# Pairing with an exposed strand on L-fuculose phosphate aldolase

The target was a bacterial L-fuculose phosphate aldolase, and the binder a minibinder of 69 residues. The site posed a mixed problem. A short target strand offered its backbone for pairing, but acidic and basic side chains crowded around it, with only a few greasy patches between them. A binder had to match the strand, answer the charges and still bury enough nonpolar surface.

All structures and outcomes described here were computed; none was measured in a laboratory.

Target sequence: MTNMIAKNERALRQSIIDACISMNSNGLNQGTSGNISVRYQDGILITPTSLPYDEMSAEDIVWMGFDGVIEGDRVPSTEWRFHIDIMRQKKDVNAIVHAHPTACTTLSIMNRDIPPIHYMVAVAGGHDIRCAEYATFGVKALSNNALKALEGRKACLLAHHGMIATAQSLDKAMWLAIEVEALAKQYLGCLPMGEPPLLSKEEIQNVINRMTNYGHGD

Starting binder sequence: MSDLEEVLKRAREKYPRLTVEAEWVDDPTSPDGGKRRKVRITLKGFDEIDNDELLEVIREMLEAVKEAR

Predicted structure:
């Protein structure tokens, strides 16, 4: 039992590293600016600050307990505060992906929400993806603004900064991050032609209901 | 050379509302079957501290623990 628990933890730490590498190869992230956490044992496993992903090993992942215990040999991500706060408040969230992908970041510089331009907006849990109010990275105010934007949502943008995607698993959080960036690209592509026509809130709710009934978007 | 006790003393004096501890603990997830140890830092009350200062305290404690062996 103890060896299996340690083996499972090591595998989870490695999956975080693999996801970080995937973020860079998929264009979701540049360098080490993104960070990932996964819920684990009344806390989170989180990426360390300033360590290149291709130099990272499972031992470099940091565990942060909700009670304030920190275990590891590295300083945790500078964004640890919103990772902890989101995990504390949203019990259905088991993974968080944060990155600075170009289209999401561009809309965030403009303080723009992503409106219901495509039925796939529904996968973020509502009729839009909100842009959280700006705050300095790493501070409590940013965490509070992100939580407000995440009310009833699985993803948000962060003004002048990037995006957050949350899910019940790391694979789903990564999938959602990719989908949100695709939606951001679609919206940006529309804007030179004018504000796009939008799907109604009612239609987005219909899509949410269909996805829940057939196991999609979950 | 920073002594772990000296780092802990400074952190407790600067942040009297924090519980601050640091120690080496076993790491059963290490690739060598648990022979590698890791640092455990306790910073209860960390919501009371500025983020930049918290990360600096963590960095200093990690350095001090590793130097103290």
């Amino acid at each position: 039992m103890t060896n299996m628990i340690a083996k499972n933890e090591r595998a989870l730490r490695q999956s975080i590293i693999d996801a970080c590498i995937s973020m860079n190869s998929n264009g979701l992230n540049q360098g080490t600016s993104g960070n990932i956490s996964v819920r684990y044992q009344d806390g989170i496993l989180i990426t360390p600050t300033s360590l290149p992903y291709d130099e990272m090993s499972a031992e470099d992942i940091v565990w942060m307990g909700f009670d304030g215990v920190i275990e590891g040999d590295r300083v945790p991500s500078t964004e640890w505060r919103f990772h902890i706060d989101i995990m504390r408040q949203k019990k259905d969230v088991n993974a968080i992906v944060h990155a600075h992908p170009t289209a999401c970041t561009t809309l965030s510089i403009m303080n723009r929400d992503i409106p219901p331009i495509h039925y796939m907006v529904a996968v973020a849990g509502g009729h839009d993806i909100r842009c959280a109010e700006y705050a300095t990275f790493g501070v409590k105010a940013l965490s509070n603004n992100a939580l407000k934007a995440l009310e009833g949502r699985k993803a948000c943008l962060l003004a002048h900064h990037g995006m957050i995607a949350t899910a019940q698993s790391l694979d789903k959080a990564m999938w959602l991050a990719i989908e949100v960036e695709a939606l951001a690209k679609q919206y940006l592509g529309c804007l030179p032609m004018g504000e796009p026509p939008l799907l109604s809130k009612e239609e987005i709710q219909n899509v949410i209901n269909r996805m829940t009934n057939y196991g999609h978007g979950d | 050379m920073s002594d772990l006790e000296e780092v802990l003393k400074r952190a407790r004096e600067k942040y009297p509302r924090l519980t601050v501890e640091a120690e080496w603990v076993d790491d059963p997830t290490s690739p060598d079957g648990g022979k590698r140890r890791k640092v455990r830092i306790t910073l209860k009350g960390f919501d009371e501290i500025d983020n930049d200062e918290l990360l600096e305290v963590i960095r200093e404690m990690l350095e001090a623990v590793k130097e103290a062996r």

In the starting model, the binder's strand 2 paired with target residues Gly68 to Gly72 through the backbones of binder Val39, Ile41 and Leu43. Binder Lys38 and Arg40 formed salt bridges with target Glu71. Binder helix 2 lay against target Val75, Pro76 and Trp80, and binder Asp47 faced target Arg81 and Arg88.

## The end of helix 2, beside Val75

The first mutant carried valine in place of Leu62, on binder helix 2. Predicted binding was weaker, so the starting design remained the running best. Leu62 had packed against target Asp73, Arg74 and Val75; the valine kept the first two contacts but lost Val75. A shorter side chain probably covered less of this nonpolar spot.

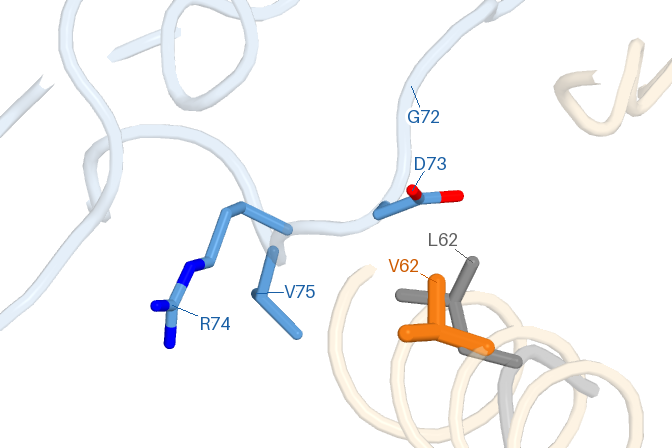
Close-up of valine in place of Leu62, with the old side chain in gray, the new one in orange and target residues Gly72, Asp73, Arg74 and Val75 in blue. Each close-up shows one of several predicted models, with close polar atoms joined by dashes; the text counts only contacts that most of the models share.

## The loop at position 29, beside the charged helices

The next mutant put phenylalanine in place of Thr29, in a binder loop. The calculation disfavored it, and it was not kept. Thr29 had packed on target Glu9, with a backbone hydrogen bond to Arg10. Phenylalanine preserved both and added packing on target Arg13, so the contacts did not explain the loss.

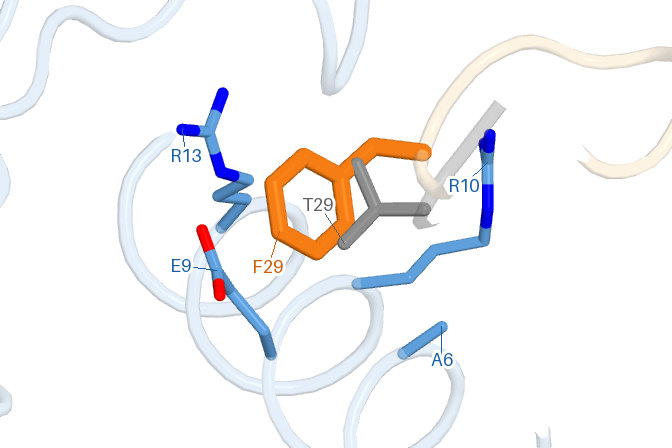
Close-up of phenylalanine in place of Thr29, with target residues Ala6, Glu9, Arg10 and Arg13.

Another mutant combined phenylalanine in place of Thr29, leucine in place of Val39 and valine in place of Leu54. The predicted effect was positive, and all three replacements were carried into the running best. Phe29 now packed on target Glu9, Arg10, Arg13 and Glu59, a wider footprint than before. Leu39, on strand 2, made only light contact around target Gly72, while Val54, on helix 2, still packed on target Trp80. The larger aromatic surface at position 29 may have helped, but the gain belonged to the set; the same phenylalanine alone had been disfavored.

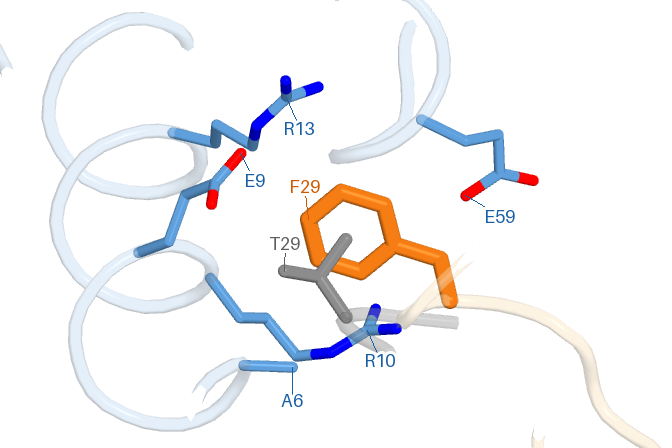
Close-up of phenylalanine in place of Thr29 in the triple mutant, with target residues Ala6, Glu9, Arg10, Arg13 and Glu59.

## The paired strands and their flanks

The following mutant had leucine in place of Lys38, tyrosine in place of Leu43 and isoleucine in place of Leu62. Predicted binding was much weaker, and none was kept. Lys38 had formed a salt bridge with target Glu71, which leucine could not replace. Tyr43 held the backbone pairing with target Gly68 but lost the packing on Ile70. Ile62 still packed on target Asp73, Arg74 and Val75. The lost charge pair was a likely cost, although the three effects could not be separated.

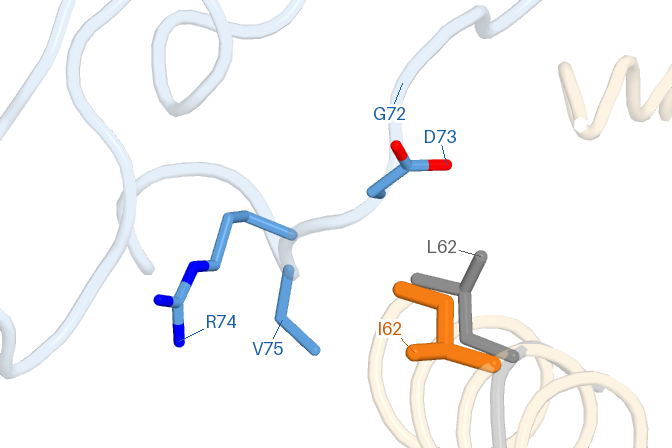
Close-up of isoleucine in place of Leu62, with target residues Gly72, Asp73, Arg74 and Val75.

Next came leucine in place of Phe46, valine in place of Ile58 and threonine in place of Leu62. This combination was disfavored by the calculation, leaving the running best unchanged. Phe46, in a loop, had packed on target Asp67, Gly68 and Trp80; Leu46 lost Asp67 but gained a backbone hydrogen bond to Arg81. Val58 no longer reached target Pro76, and Thr62 kept only Asp73. All three replacements reduced nonpolar bulk, which plausibly weakened the packing, with no way to apportion the loss.

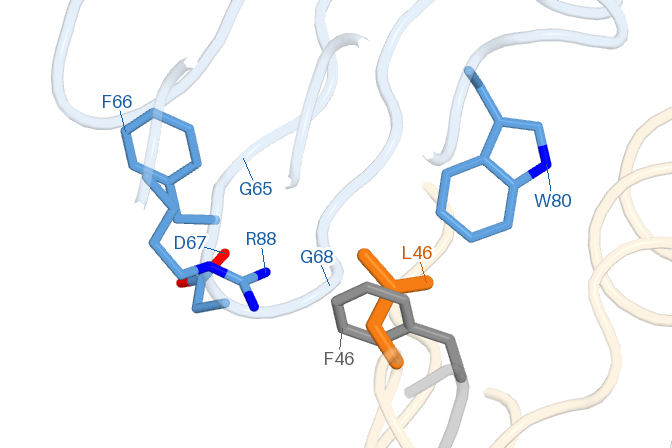
Close-up of leucine in place of Phe46, with target residues Gly65, Phe66, Asp67, Gly68, Trp80 and Arg88.

A further mutant held tyrosine in place of Val25, glycine in place of Pro28 and alanine in place of Leu43. The predicted effect was strongly negative, and the set was dropped. Tyr25 gained packing on target Glu71, and Gly28 touched target Ala6 as lightly as proline had. Ala43 kept its backbone bond to target Gly68 but lost the packing on Ile70, as expected of so small a side chain. Elsewhere, Phe29 came away from Glu9 and Lys38 lost its salt bridge with Glu71, so the damage spread beyond any one position.

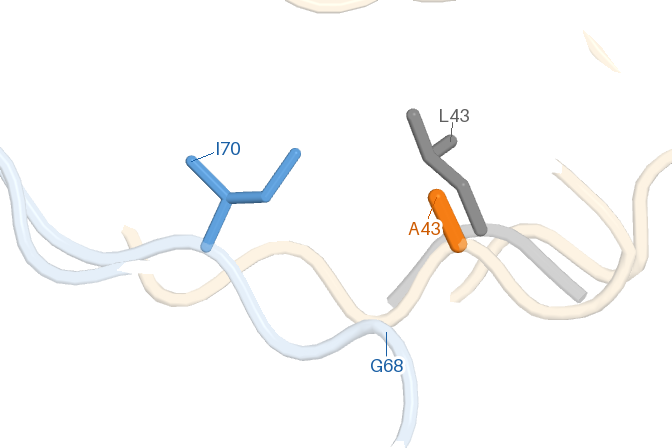
Close-up of alanine in place of Leu43, with target residues Gly68 and Ile70.

## From the Arg81 side to Glu71

One mutant placed tryptophan in place of Ile49, in the loop facing target Arg81. Predicted binding was essentially unchanged, and Ile49 was retained. The backbone hydrogen bond from position 49 to Arg81 disappeared, leaving Trp49 only slight contact there, while binder Phe46 gained packing on target Phe66. These changes may have offset each other.

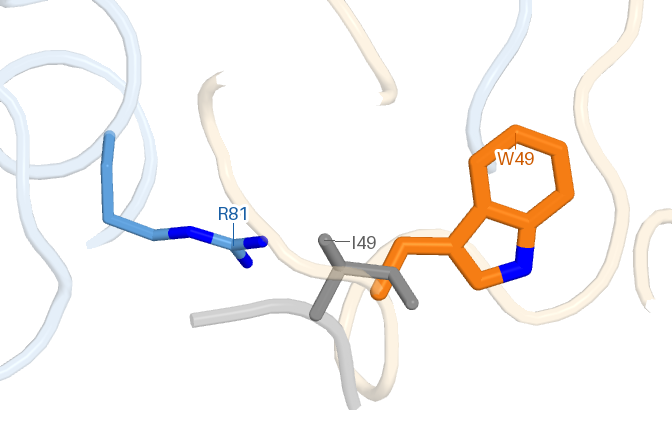
Close-up of tryptophan in place of Ile49, with target residue Arg81.

The next mutant brought together methionine in place of Phe29, histidine in place of Arg40 and proline in place of Leu62. The calculation disfavored it by a wide margin, and the running best stood. Met29 kept the packing of Phe29 and added target Ala58 and a backbone hydrogen bond to Arg10. His40 still packed on target Val69 and Glu71 but exchanged a salt bridge with Glu71 for a hydrogen bond. Pro62 lost target Arg74. Proline generally fits poorly within a helix, so it may have contributed, but the result could not be assigned to one replacement.

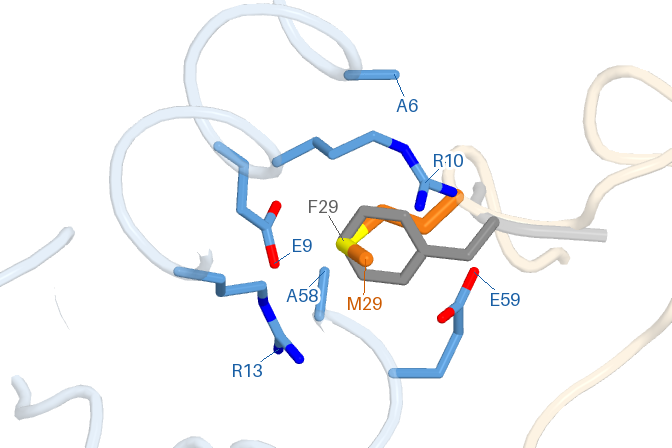
Close-up of methionine in place of Phe29, with target residues Ala6, Glu9, Arg10, Arg13, Ala58 and Glu59.

Aspartate in place of Asn51 was then tried alone. Predicted binding was stronger, and Asp51 joined the running best. Both side chains made only marginal contact with target Arg81, and binder Leu55 even lost its packing on Val75. The contacts therefore did not explain the gain; an added negative charge near a basic residue offered a plausible reason.

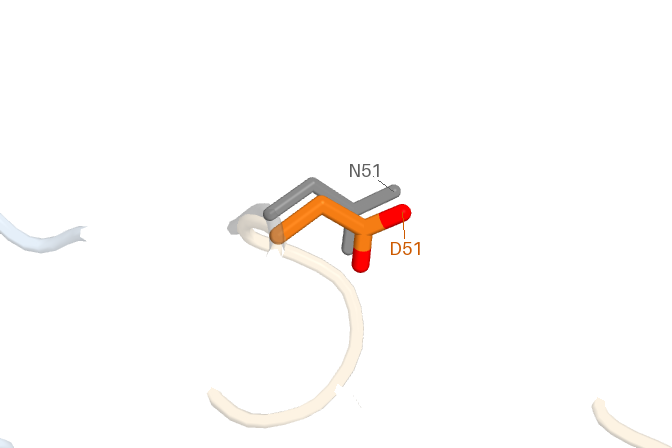
Close-up of aspartate in place of Asn51; no target residue was close enough to be drawn.

## Helix 2 and the loop around Trp80

Position 62 was tested again, with threonine in place of Leu62 as the only replacement. Predicted binding was far weaker, so leucine stayed. In the running best, Leu62 packed on target Asp73, Arg74 and Val75; Thr62 kept only Asp73. A smaller, more polar side chain was probably a poor substitute beside Val75. New contacts elsewhere, including a salt bridge from binder Asp47 to target Arg81, did not rescue the mutant.

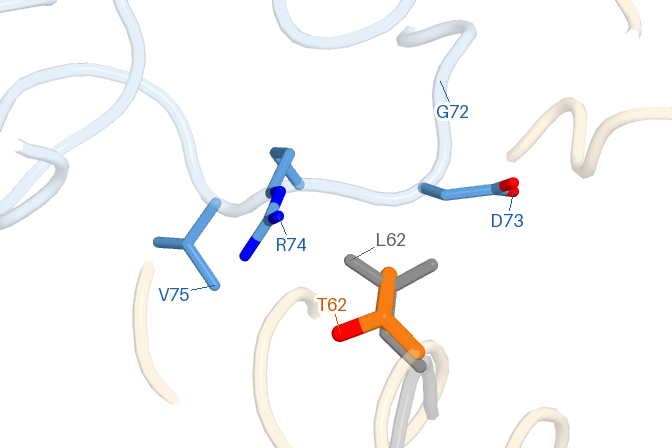
Close-up of threonine in place of Leu62, with target residues Gly72, Asp73, Arg74 and Val75.

Another mutant joined leucine in place of Phe46, valine in place of Ile58 and asparagine in place of Lys66. The predicted effect was negative, and nothing was carried forward. Leu46 kept Trp80 but lost Asp67 and Gly68, while Val58 kept Val75 but lost Ile70 and Pro76. Asn66 gave up a marginal touch on target Asp73. Binder Asp47 and Asp51 both gained salt bridges with Arg81, yet the lost packing probably mattered more.

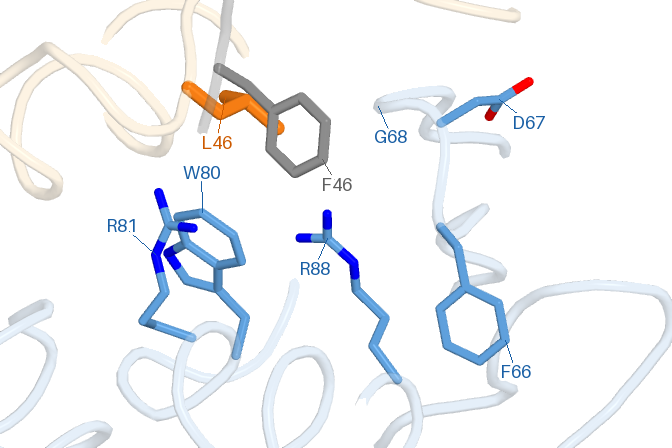
Close-up of leucine in place of Phe46, with target residues Phe66, Asp67, Gly68, Trp80, Arg81 and Arg88.

Lysine in place of Pro31 followed, in the loop near target Glu59. The calculation found no meaningful difference, and proline was retained. Pro31 had no lasting target contact in the running best, and Lys31 only grazed Glu59. Opposite charges alone evidently did not produce a firm contact in the model.

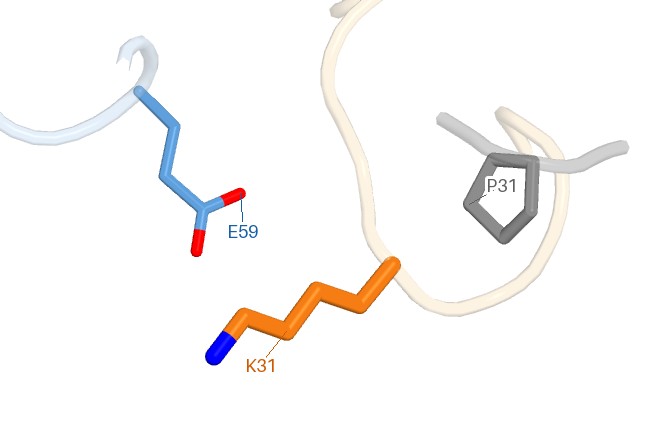
Close-up of lysine in place of Pro31, with the old binder laid onto the new pose and target residue Glu59 shown.

The next combination was leucine in place of Phe46, isoleucine in place of Val57 and asparagine in place of Lys66. Predicted binding fell sharply, and the running best was kept. Leu46 retained only faint contact with target Gly68 and Arg81, losing its packing on Trp80. Position 57 touched no target residue before or after, and Asn66 lost a slight contact with Asp73. Asp51 gained a salt bridge with Arg81, but Asp47 lost its own with Arg88. Reduced packing at position 46 was a reasonable suspect, not an isolated cause.

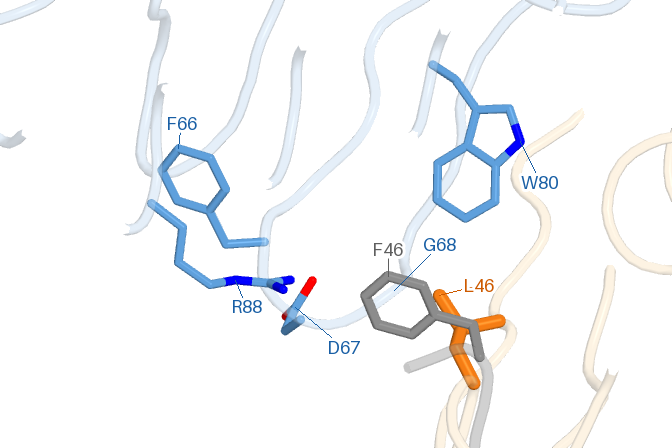
Close-up of leucine in place of Phe46 in this combination, with target residues Phe66, Asp67, Gly68, Trp80 and Arg88.

## The periphery and the Trp80 patch

Aspartate in place of Arg17 changed a binder loop away from the target. It was disfavored by the calculation, and Arg17 remained. Neither residue had a steady target contact. Ile49 lost its backbone hydrogen bond to Arg81, but Phe46 gained one and Asp47 added a salt bridge there, so the contacts left the result unexplained.

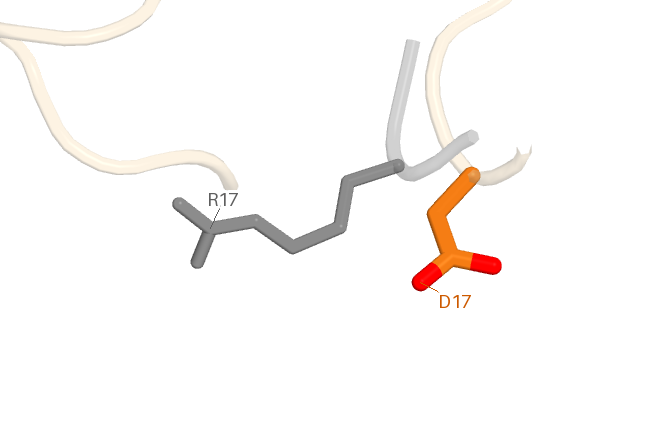
Close-up of aspartate in place of Arg17; no target residue was close enough to be drawn.

Methionine in place of Trp24 altered binder strand 1, again without direct target contact. The predicted effect was negative, and tryptophan was kept. The same exchange of backbone hydrogen bonds to Arg81 appeared, from Ile49 to Phe46, and Asp51 gained packing on Trp80. These contacts did not account for the loss either; an effect within the binder was possible but not shown.

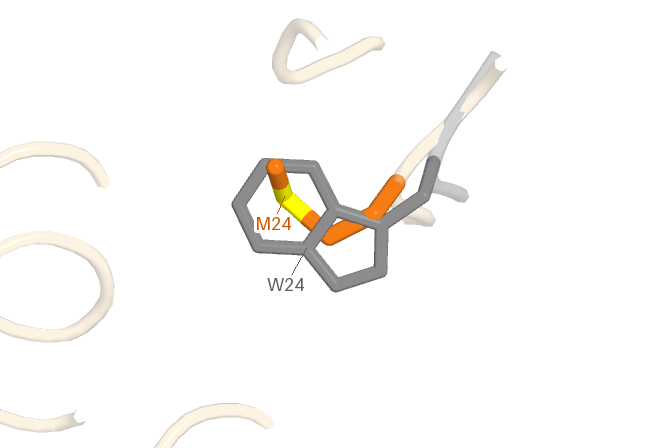
Close-up of methionine in place of Trp24; no target residue was close enough to be drawn.

Leucine in place of Phe46 was also examined by itself. Predicted binding was much weaker, and phenylalanine stayed. Leu46 still packed on target Gly68 and Trp80 and gained a backbone hydrogen bond to Arg81, but it lost Asp67. Asp47 and Asp51 gained salt bridges with Arg81, which did not compensate. Losing the aromatic ring was the likeliest cost.

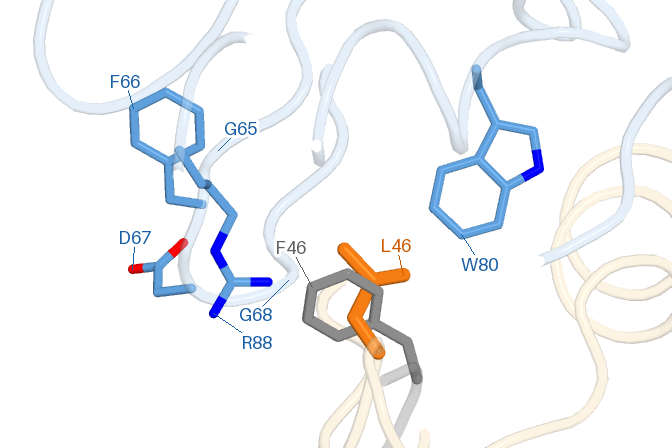
Close-up of leucine in place of Phe46 as a single replacement, with target residues Gly65, Phe66, Asp67, Gly68, Trp80 and Arg88.

## The resulting interface

The overall best design carried Phe29, Leu39, Val54 and Asp51, and its predicted binding was stronger than that of the starting design.

Final binder sequence: MSDLEEVLKRAREKYPRLTVEAEWVDDPFSPDGGKRRKLRITLKGFDEIDDDEVLEVIREMLEAVKEAR

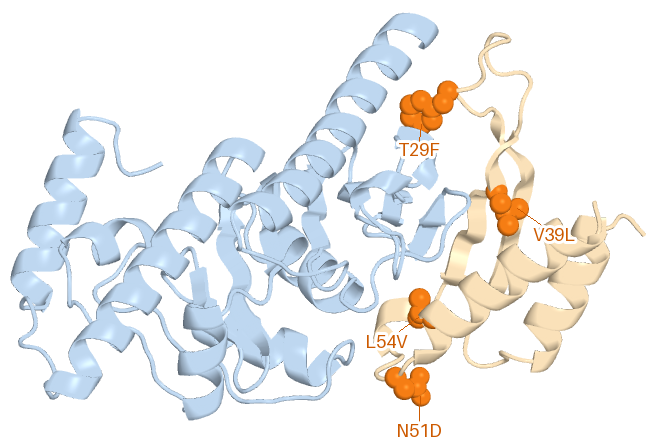
The whole final complex, with the target in pale blue, the binder in pale orange and the side chains that differ from the start as orange spheres.

## What this target wanted from a binder

The predictions favored a binder strand paired with target Gly68 to Gly72, flanked by side chains suited to each neighbor. Beside Trp80 and Asp67, position 46 favored phenylalanine: leucine was disfavored alone and in every combination tried. Beside Val75, position 62 favored leucine. Valine and threonine each lowered predicted binding alone, while isoleucine and proline appeared only in disfavored combinations.

Lys38 and Arg40 were best left as basic partners for Glu71, and Leu43 as nonpolar cover for Ile70, though these positions were tested only in combinations. Near Arg81, aspartate at position 51 was favored on its own. Phenylalanine at position 29 was favored only together with Leu39 and Val54, so it was best treated as part of that set.

Positions 31 and 49 tolerated the single replacements tried. Arg17 and Trp24 deserved caution despite lacking target contacts. Above all, the predictions advised against trimming nonpolar bulk at positions 46 and 62: new polar contacts around Arg81 repeatedly failed to make up for it.